Substitutions in an antibody Fv against a DUF982 domain-containing protein

The target is a DUF982 domain-containing protein from Alphaproteobacteria.

Target sequence: MIEIYWGSPLTLVISEDGDTKKFTTIEQAYYWLNKKWPVTDKARDRAIELIDAAMNCLAPVSAARLAFVSAARTAGFIPDYDLVEVSPGV

Starting Fv, with heavy chain (HC) and light chain (LC) each numbered sequentially: VH: QVQLVQSGAEVKKPGASVKVSCKASGYDLEDFQLHWVRQAPGQGLEWMGYIFPFVGRAKYAQNFQDRVTMTRDTSISTAYMELSRLRSDDTAVYYCARRDFDKDTYAFDYWGQGTTVTVSS VL: DIVMSQSPSSLSASVGDRVTITCKSSQSLYNSSNEKNLLAWYQQKPGKSPKLLIYWASTRESGVPDRFSGSGSGTDFTLTISSLQPEDFATYYCQQGAGPITFGQGTKLEIK

In silico complex, binder last:
């Protein structure tokens, strides 16, 4: 792998129409936080900080993932743990 | 439409450096990774590394780690690859190639026209 | 590094023929995160840069004629040209994205 994966992919519902986006790497999350984010709030800024730290091996990828999920919720995105990468019953 | 236009051919002596440019048009340079791949005469393709122009972060193939630098200037939509301490076996055509990192294709959808670098004593 | 082995190294065929090129990787190219085989095929004509034909082993890039198809999974992959055209004379490369990028050595297709 030439990029940093965060284990299982994170899928977000990104529109009111139910469109989804699968985030498989912290680089994808970093790009979205900086270029495609609908809000500028503290949760976004913290997620950017922790993802940048994780890219430099200064923070755990798990902390960056949690911060990204928090930022997604405050931005109005809906994490979807029941979609295609999670087997039924998990 | 999407284009990657590279700088012209270079002739260098062993021990010198070369800096190849790749100008993007038809898309925002910050939205895609830019990879560098070279091809020696009559040979296959060899990956050298990439830059993510949005943040300026680069990663290099292990064989080039100590000799290559990849940079960009987003204000002129241009990426650069500099290879130092040139040897005769660095004679090759050097390509820039675009990858959509937001899709997990791990493939290069557009390529520059190539830059011939000749290293001769 | 993942080694990519193409077969054959070269072949000659006539217009209208069905052509098959194979590519074998030293490790599985299946990525469980996106459920795709990270394998691409390129066409390179003399003096030109490579052109993407297939990604994810079997997905045709936009604008690529439907006579080009890819198949396979894991370590064994195939590019098929169903009815060879004169413009298909080129060298073909497979490429893996499961680790640091590597390419097959190429297959030169000559049209007779």
């Amino acid at each position: 792998m030439i990029e940093i994966y965060w284990g299982s992919p994170l899928t977000l519902v990104i529109s009111e129409d139910g469109d989804t986006k699968k985030f498989t790497t912290i680089e994808q999350a970093y790009y979205w936080l900086n270029k495609k984010w609908p809000v500028t709030d503290k949760a976004r800024d913290r997620a950017i900080e922790l993802i940048d730290a994780a890219m430099n091996c200064l923070a755990p990828v798990s902390a960056a993932r949690l911060a990204f999920v928090s930022a997604a919720r405050t931005a109005g995105f809906i994490p979807d743990y029941d979609l295609v990468e999670v087997s039924p019953g998990v | 439409q999407v284009q990657l236009v590279q700088s012209g051919a270079e002739v260098k002596k062993p021990g010198a450096s070369v800096k190849v440019s790749c100008k993007a048009s038809g898309y925002d340079l910050e939205d895609f990774q830019l990879h560098w791949v070279r091809q020696a005469p009559g040979q296959g393709l060899e990956w050298m590394g990439y830059i993510f122009p949005f943040v300026g972060r680069a990663k290099y193939a292990q064989n080039f780690q100590d000799r290559v630098t990849m940079t960009r200037d987003t204000s002129i939509s241009t990426a650069y690859m500099e290879l130092s301490r040139l040897r005769s076996d660095d004679t090759a055509v050097y390509y820039c190639a675009r990858r959509d990192f937001d899709k997990d294709t791990y493939a290069f959808d557009y390529w520059g026209q190539g830059t011939t670098v000749t290293v001769s004593s | 590094d993942i080694v990519m082995s193409q077969s054959p190294s070269s072949l000659s065929a006539s217009v209208g023929d069905r052509v098959t090129i194979t590519c074998k990787s030293s490790q599985s190219l299946y990525n469980s995160s996106n459920e795709k085989n990270l394998l691409a095929w390129y066409q390179q004509k003399p003096g030109k840069s490579p052109k993407l034909l297939i990604y994810w082993a079997s997905t045709r890039e936009s604008g690529v004629p439907d006579r080009f198809s890819g198949s396979g999974s894991g370590t064994d992959f195939t590019l098929t040209i169903s009815s060879l055209q004169p413009e298909d004379f080129a060298t073909y490369y497979c490429q893996q994205g499961a680790g640091p990028i590597t390419f097959g050595q190429g297959t030169k297709l000559e049209i007779k």

All structures and binding changes here are computed predictions, and none is confirmed by measurement.

1. HC p.Gln33Pro + LC p.Ala98Leu. In the starting design, our current lead, HC Gln33 hydrogen-bonds to target Glu3, and LC Ala98 shares a backbone hydrogen bond with target Met1. Against the target, this form is predicted to perform worse. It cannot be placed reliably on the target, so contacts offer no explanation, and neither substitution is kept.

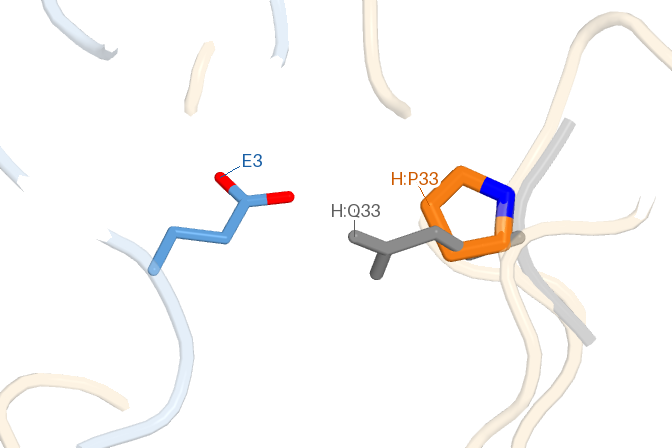
HC p.Gln33Pro beside target Glu3, with the old side chain gray, the new one orange and the target blue, as in all close-ups. These views use one predicted model apiece and draw its polar contacts as dashes; the description keeps to bonds found in a majority of the models.

2. HC p.Phe52Val. This CDR-H2 phenylalanine only grazes target Glu27. The substitution weakens predicted binding and is dropped. The modelled complex is too uncertain to show why, though the large ring may help support its loop.

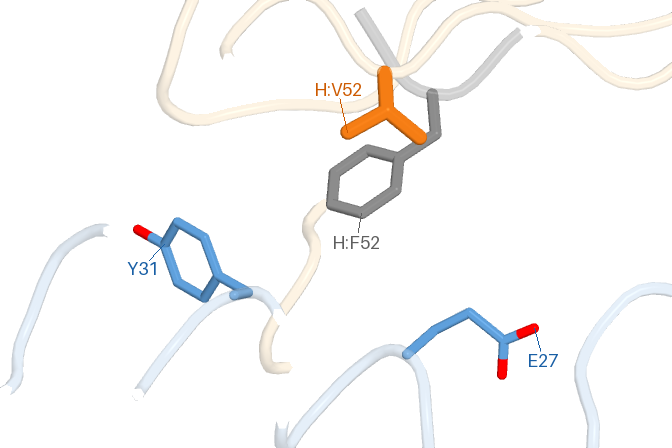
HC p.Phe52Val with target Glu27 and Tyr31.

3. HC p.Asp31Tyr. In CDR-H1, the aspartate forms a salt bridge with target Lys35 and both hydrogen-bonds to and rests against target Tyr31. For this binder, the substitution is expected to hinder binding greatly, so aspartate stays. No dependable pose emerges, but a bulky, neutral tyrosine cannot pair with lysine's charge, which may be the cost.

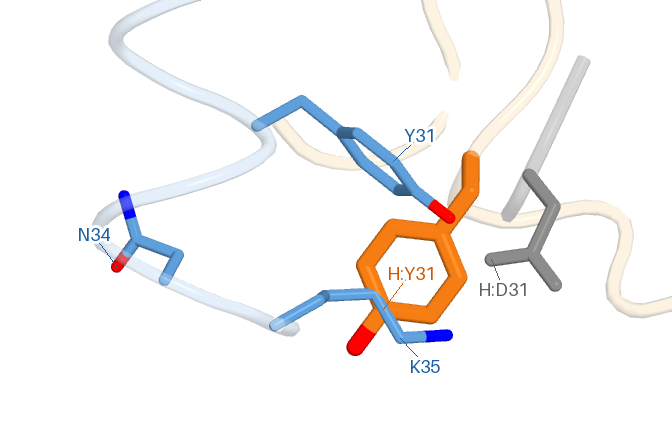
HC p.Asp31Tyr, laid onto the earlier design's pose, with target Tyr31, Asn34 and Lys35.

4. HC p.Asp102Met. This CDR-H3 aspartate forms salt bridges with target Lys21 and Lys36, and hydrogen-bonds to target Trp32 and, through its backbone, Lys21. Relative to the current lead, predicted binding improves, and the variant takes its place. Methionine lies against target Gln28, Tyr31 and Trp32. A flexible, nonpolar chain probably suits this aromatic patch better than a charge, which must shed water to enter it.

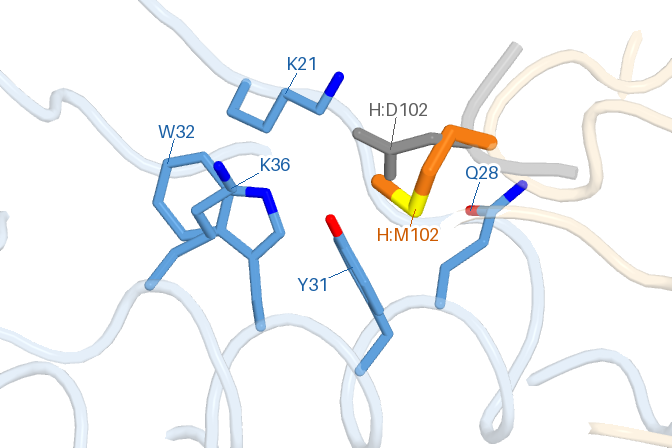
HC p.Asp102Met among target Lys21, Gln28, Tyr31, Trp32 and Lys36.

5. HC p.Gln33Phe + HC p.Phe54Leu. HC Gln33 hydrogen-bonds to target Glu3, while HC Phe54 in CDR-H2 touches Tyr30, Tyr31 and Asn34 on a target helix. Modelled association is strongly favored over the current lead, and both substitutions carry forward. HC Phe33 packs against target Glu3 and Glu27, and HC Leu54 against target Tyr30, Tyr31 and Lys35. HC Phe52 also gains contact with target Tyr30 and Met55, and HC Glu30 now leans on target Lys35. The loops appear to fit more closely, though this trial alone cannot divide the credit.

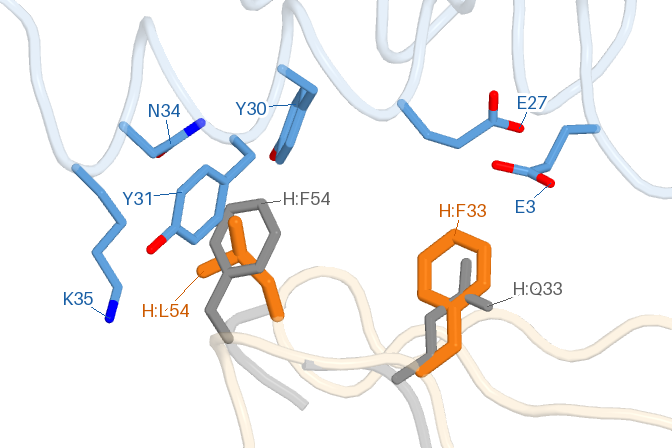
HC p.Gln33Phe + HC p.Phe54Leu with target Glu3, Glu27, Tyr30, Tyr31, Asn34 and Lys35.

6. HC p.Tyr50Arg. This CDR-H2 tyrosine rests on target Ile2 and hydrogen-bonds to its backbone. The arginine form is predicted to perform on a par with the current lead, which is retained. Arginine makes salt bridges with target Glu3 and Glu27, and HC Lys59 takes up the bond to the target Ile2 backbone. However, HC positions 50 and 106 both lose their packing on that isoleucine, so gains and losses plausibly cancel.

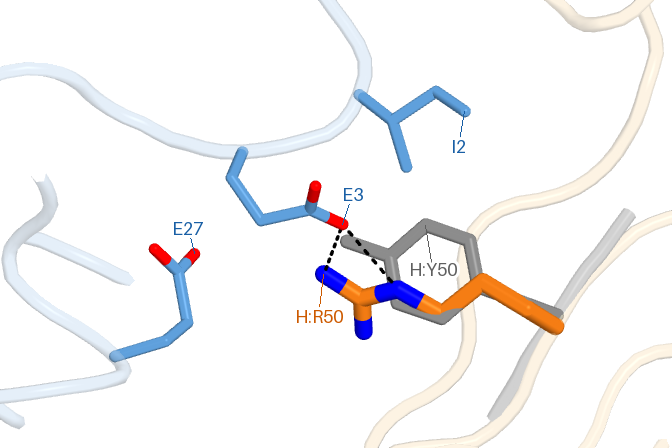
HC p.Tyr50Arg with target Ile2, Glu3 and Glu27.

7. HC p.Leu54Phe. The leucine contacts target Tyr30, Tyr31 and Lys35. Restoring phenylalanine sharply weakens predicted binding, so leucine stays. The ring reaches target Tyr30, Asn34 and Lys35, but the packing that HC Phe52 and Glu30 gained in trial 5 disappears. This single change shows that position 54 matters in its own right, probably because the smaller leucine lets its neighbours settle onto the target.

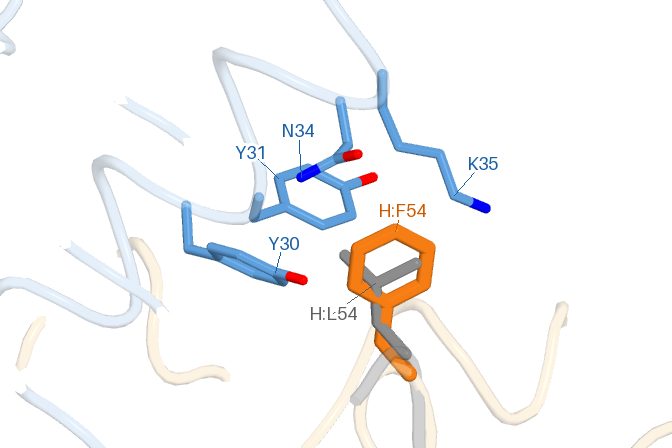
HC p.Leu54Phe against target Tyr30, Tyr31, Asn34 and Lys35.

8. HC p.Phe101Leu. In CDR-H3, the phenylalanine lies against target Gln28 and Tyr31, and its backbone hydrogen-bonds to that glutamine. For this binder, the substitution is computed to be binding-neutral and is not adopted. Leucine preserves all these contacts, suggesting that they do not need an aromatic ring.

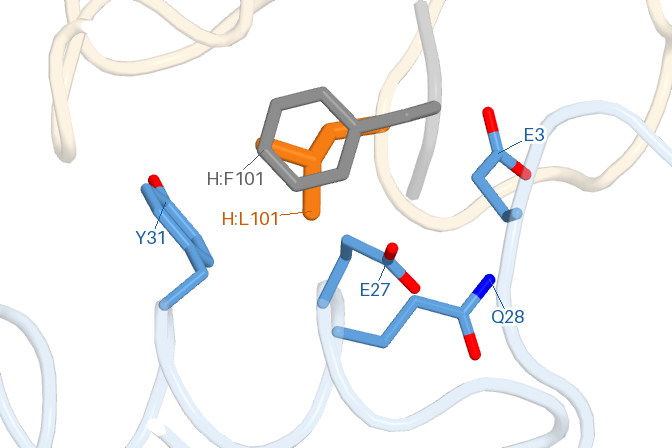
HC p.Phe101Leu with target Glu3, Glu27, Gln28 and Tyr31.

9. HC p.Val55Ala + HC p.Asp104Leu. HC Val55 touches target Tyr30. HC Asp104, in CDR-H3, hydrogen-bonds to target Thr24 and Gln28 and sits near target Glu3. Relative to the current lead, predicted binding improves, and both substitutions are kept. Alanine still touches target Tyr30, and leucine rests on target Thr24. Removing a negative charge near target Glu3 may relieve repulsion, although the alanine could also contribute.

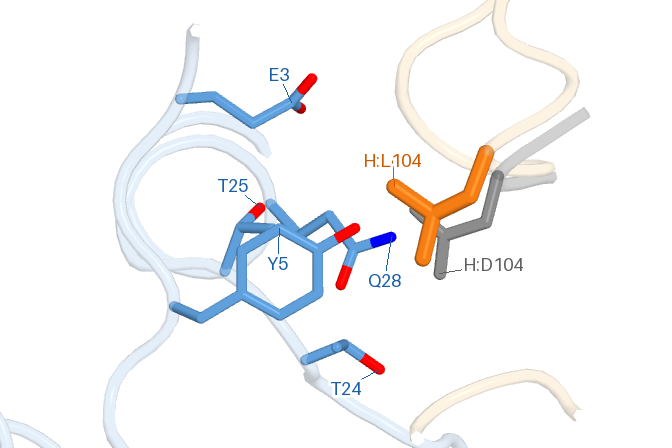
HC p.Asp104Leu with target Glu3, Tyr5, Thr24, Thr25 and Gln28.

10. HC p.Phe33Tyr + LC p.Ile101Asn. HC Phe33 contacts target Glu3 and Glu27, and LC Ile101 in CDR-L3 contacts target Ile2. Modelled association is strongly disfavored relative to the current lead, which stands. Tyrosine keeps only the target Glu3 contact, and asparagine scarcely reaches target Ile2. Both add polarity where nonpolar groups were packed, so either could be responsible.

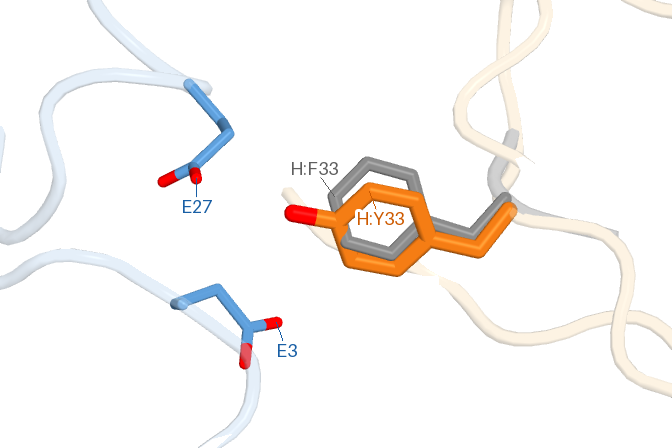
HC p.Phe33Tyr beside target Glu3 and Glu27.

11. HC p.Phe101Leu + LC p.Gly99Lys. HC Phe101 now rests on target Tyr31 and keeps its backbone bond to target Gln28, while LC Gly99 brushes target Met1 and Ile2. This form is expected to perform about as well as the current lead, which is unchanged. Leucine contacts target Gln28 and Tyr31 without the hydrogen bond, and lysine hardly meets the target. As in trial 8, leucine seems an adequate stand-in.

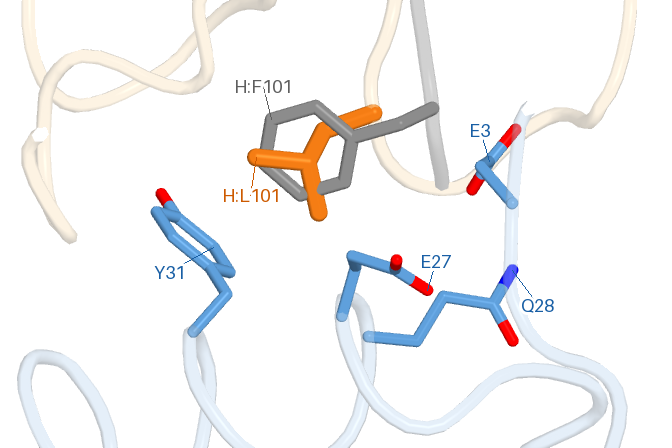
HC p.Phe101Leu in the paired variant, with target Glu3, Glu27, Gln28 and Tyr31.

12. HC p.Phe33Arg + HC p.Arg99Ile. HC Phe33 lies against target Glu3 and Glu27, and HC Arg99 in CDR-H3 forms a salt bridge with target Glu3. The pair greatly weakens predicted binding and is dropped. HC Arg33 forms salt bridges with both glutamates, but HC Ile99 holds no steady contact. HC Met102 also leaves target Trp32, and LC Ile101 leaves target Ile2. The new charge pairs apparently cannot make up for the lost bridge and packing.

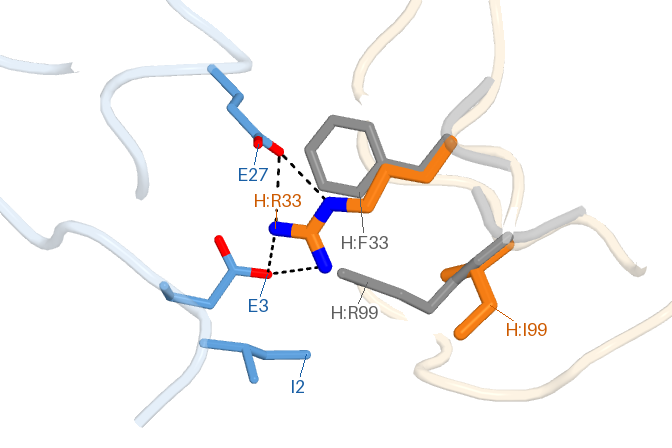
HC p.Phe33Arg + HC p.Arg99Ile with target Ile2, Glu3 and Glu27.

13. HC p.Phe33Leu + HC p.Met102Asp. The phenylalanine contacts target Glu3 and Glu27, and the methionine covers target Gln28, Tyr31 and Trp32. For this binder, the pair is predicted to hinder binding severely, and neither is kept. Leucine only skims target Glu3, while aspartate regains polar bonds to target Lys21 and Trp32. Trial 4 suggests that the aspartate accounts for some of the loss, and reduced packing at HC position 33 may add to it.

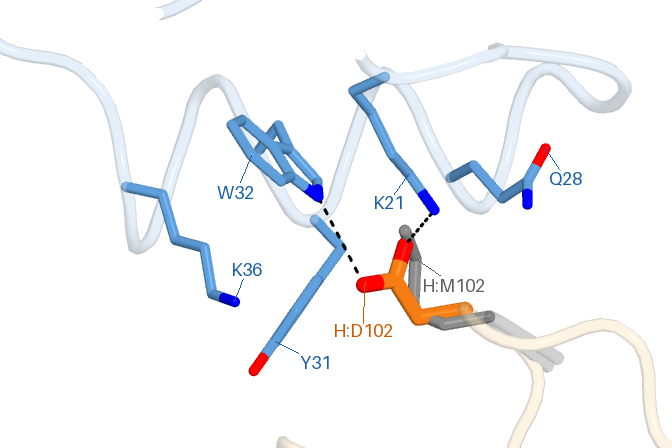
HC p.Met102Asp among target Lys21, Gln28, Tyr31, Trp32 and Lys36.

14. HC p.Arg99Ile + LC p.Ser33Asn. HC Arg99 pairs with target Glu3. LC Ser33, in CDR-L1, touches target Tyr5 and makes a backbone hydrogen bond to target Lys22. Relative to the current lead, predicted binding deteriorates, so both are set aside. Asparagine contacts target Tyr5 and Thr24, but the salt bridge is gone and HC Met102 loses target Tyr31 and Trp32. The arginine may help position CDR-H3, though its effect is not isolated.

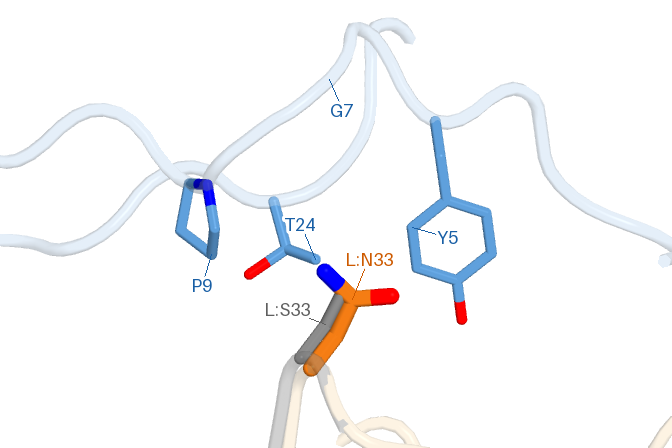
LC p.Ser33Asn with target Tyr5, Gly7, Pro9 and Thr24.

15. HC p.Ala55Lys + HC p.Arg99Asp. The alanine touches target Tyr30, and the arginine pairs with target Glu3. Computed association is strongly disfavored relative to the current lead, which is retained. Lysine keeps the target Tyr30 contact and adds a salt bridge to target Asp52. Aspartate merely grazes target Ile2, and HC Met102 again loses target Trp32. Reversing the charge near target Glu3 is a likely cause, although the lysine may share the blame.

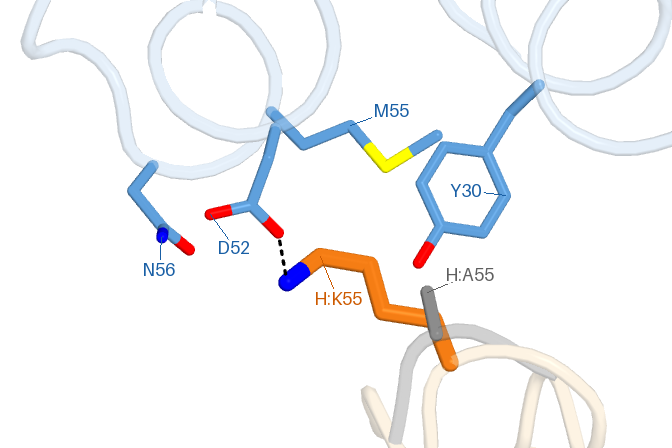
HC p.Ala55Lys with target Tyr30, Asp52, Met55 and Asn56.

The best design of the series is the lead from trial 9, carrying HC p.Gln33Phe + HC p.Phe54Leu + HC p.Val55Ala + HC p.Asp102Met + HC p.Asp104Leu. It is predicted to bind far better than the starting design, and its interface is modelled with confidence.

Final sequence: VH: QVQLVQSGAEVKKPGASVKVSCKASGYDLEDFFLHWVRQAPGQGLEWMGYIFPLAGRAKYAQNFQDRVTMTRDTSISTAYMELSRLRSDDTAVYYCARRDFMKLTYAFDYWGQGTTVTVSS VL: DIVMSQSPSSLSASVGDRVTITCKSSQSLYNSSNEKNLLAWYQQKPGKSPKLLIYWASTRESGVPDRFSGSGSGTDFTLTISSLQPEDFATYYCQQGAGPITFGQGTKLEIK

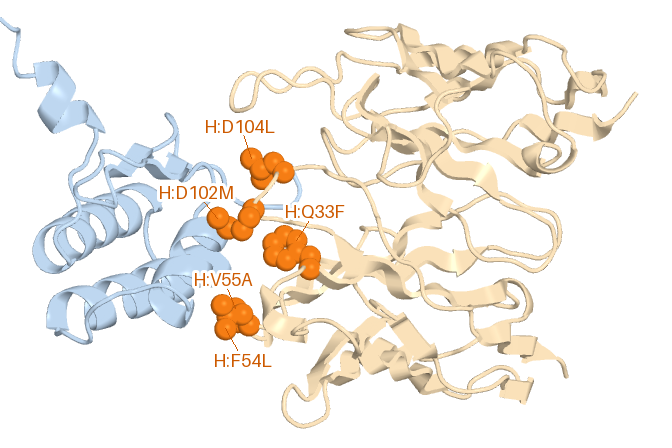
The whole final complex, with the target pale blue, the binder pale orange and side chains that differ from the start as orange spheres.

The predictions favor well-fitted nonpolar side chains along the target helix spanning Glu27 to Lys35. The clearest cases are leucine over phenylalanine at HC 54 and methionine over aspartate at HC 102, while HC 101 accepts phenylalanine or leucine. HC Phe33, Ala55 and Leu104 also belong to the favored set, though their evidence comes only from paired substitutions.

Around that patch, the predictions favor keeping HC Asp31 opposite target Lys35, the HC Phe52 ring near target Tyr30 and Met55, and, less directly, HC Arg99 opposite target Glu3. Target Ile2 appears to suit nonpolar cover, supplied by HC Trp47, HC Tyr50 and LC Ile101. The changes to avoid are those that strip these charges, shrink HC 52, enlarge HC 54 or trade packing for extra salt bridges, since no variant adding a bridge at HC 33, 50, 55 or 102 improves predicted binding.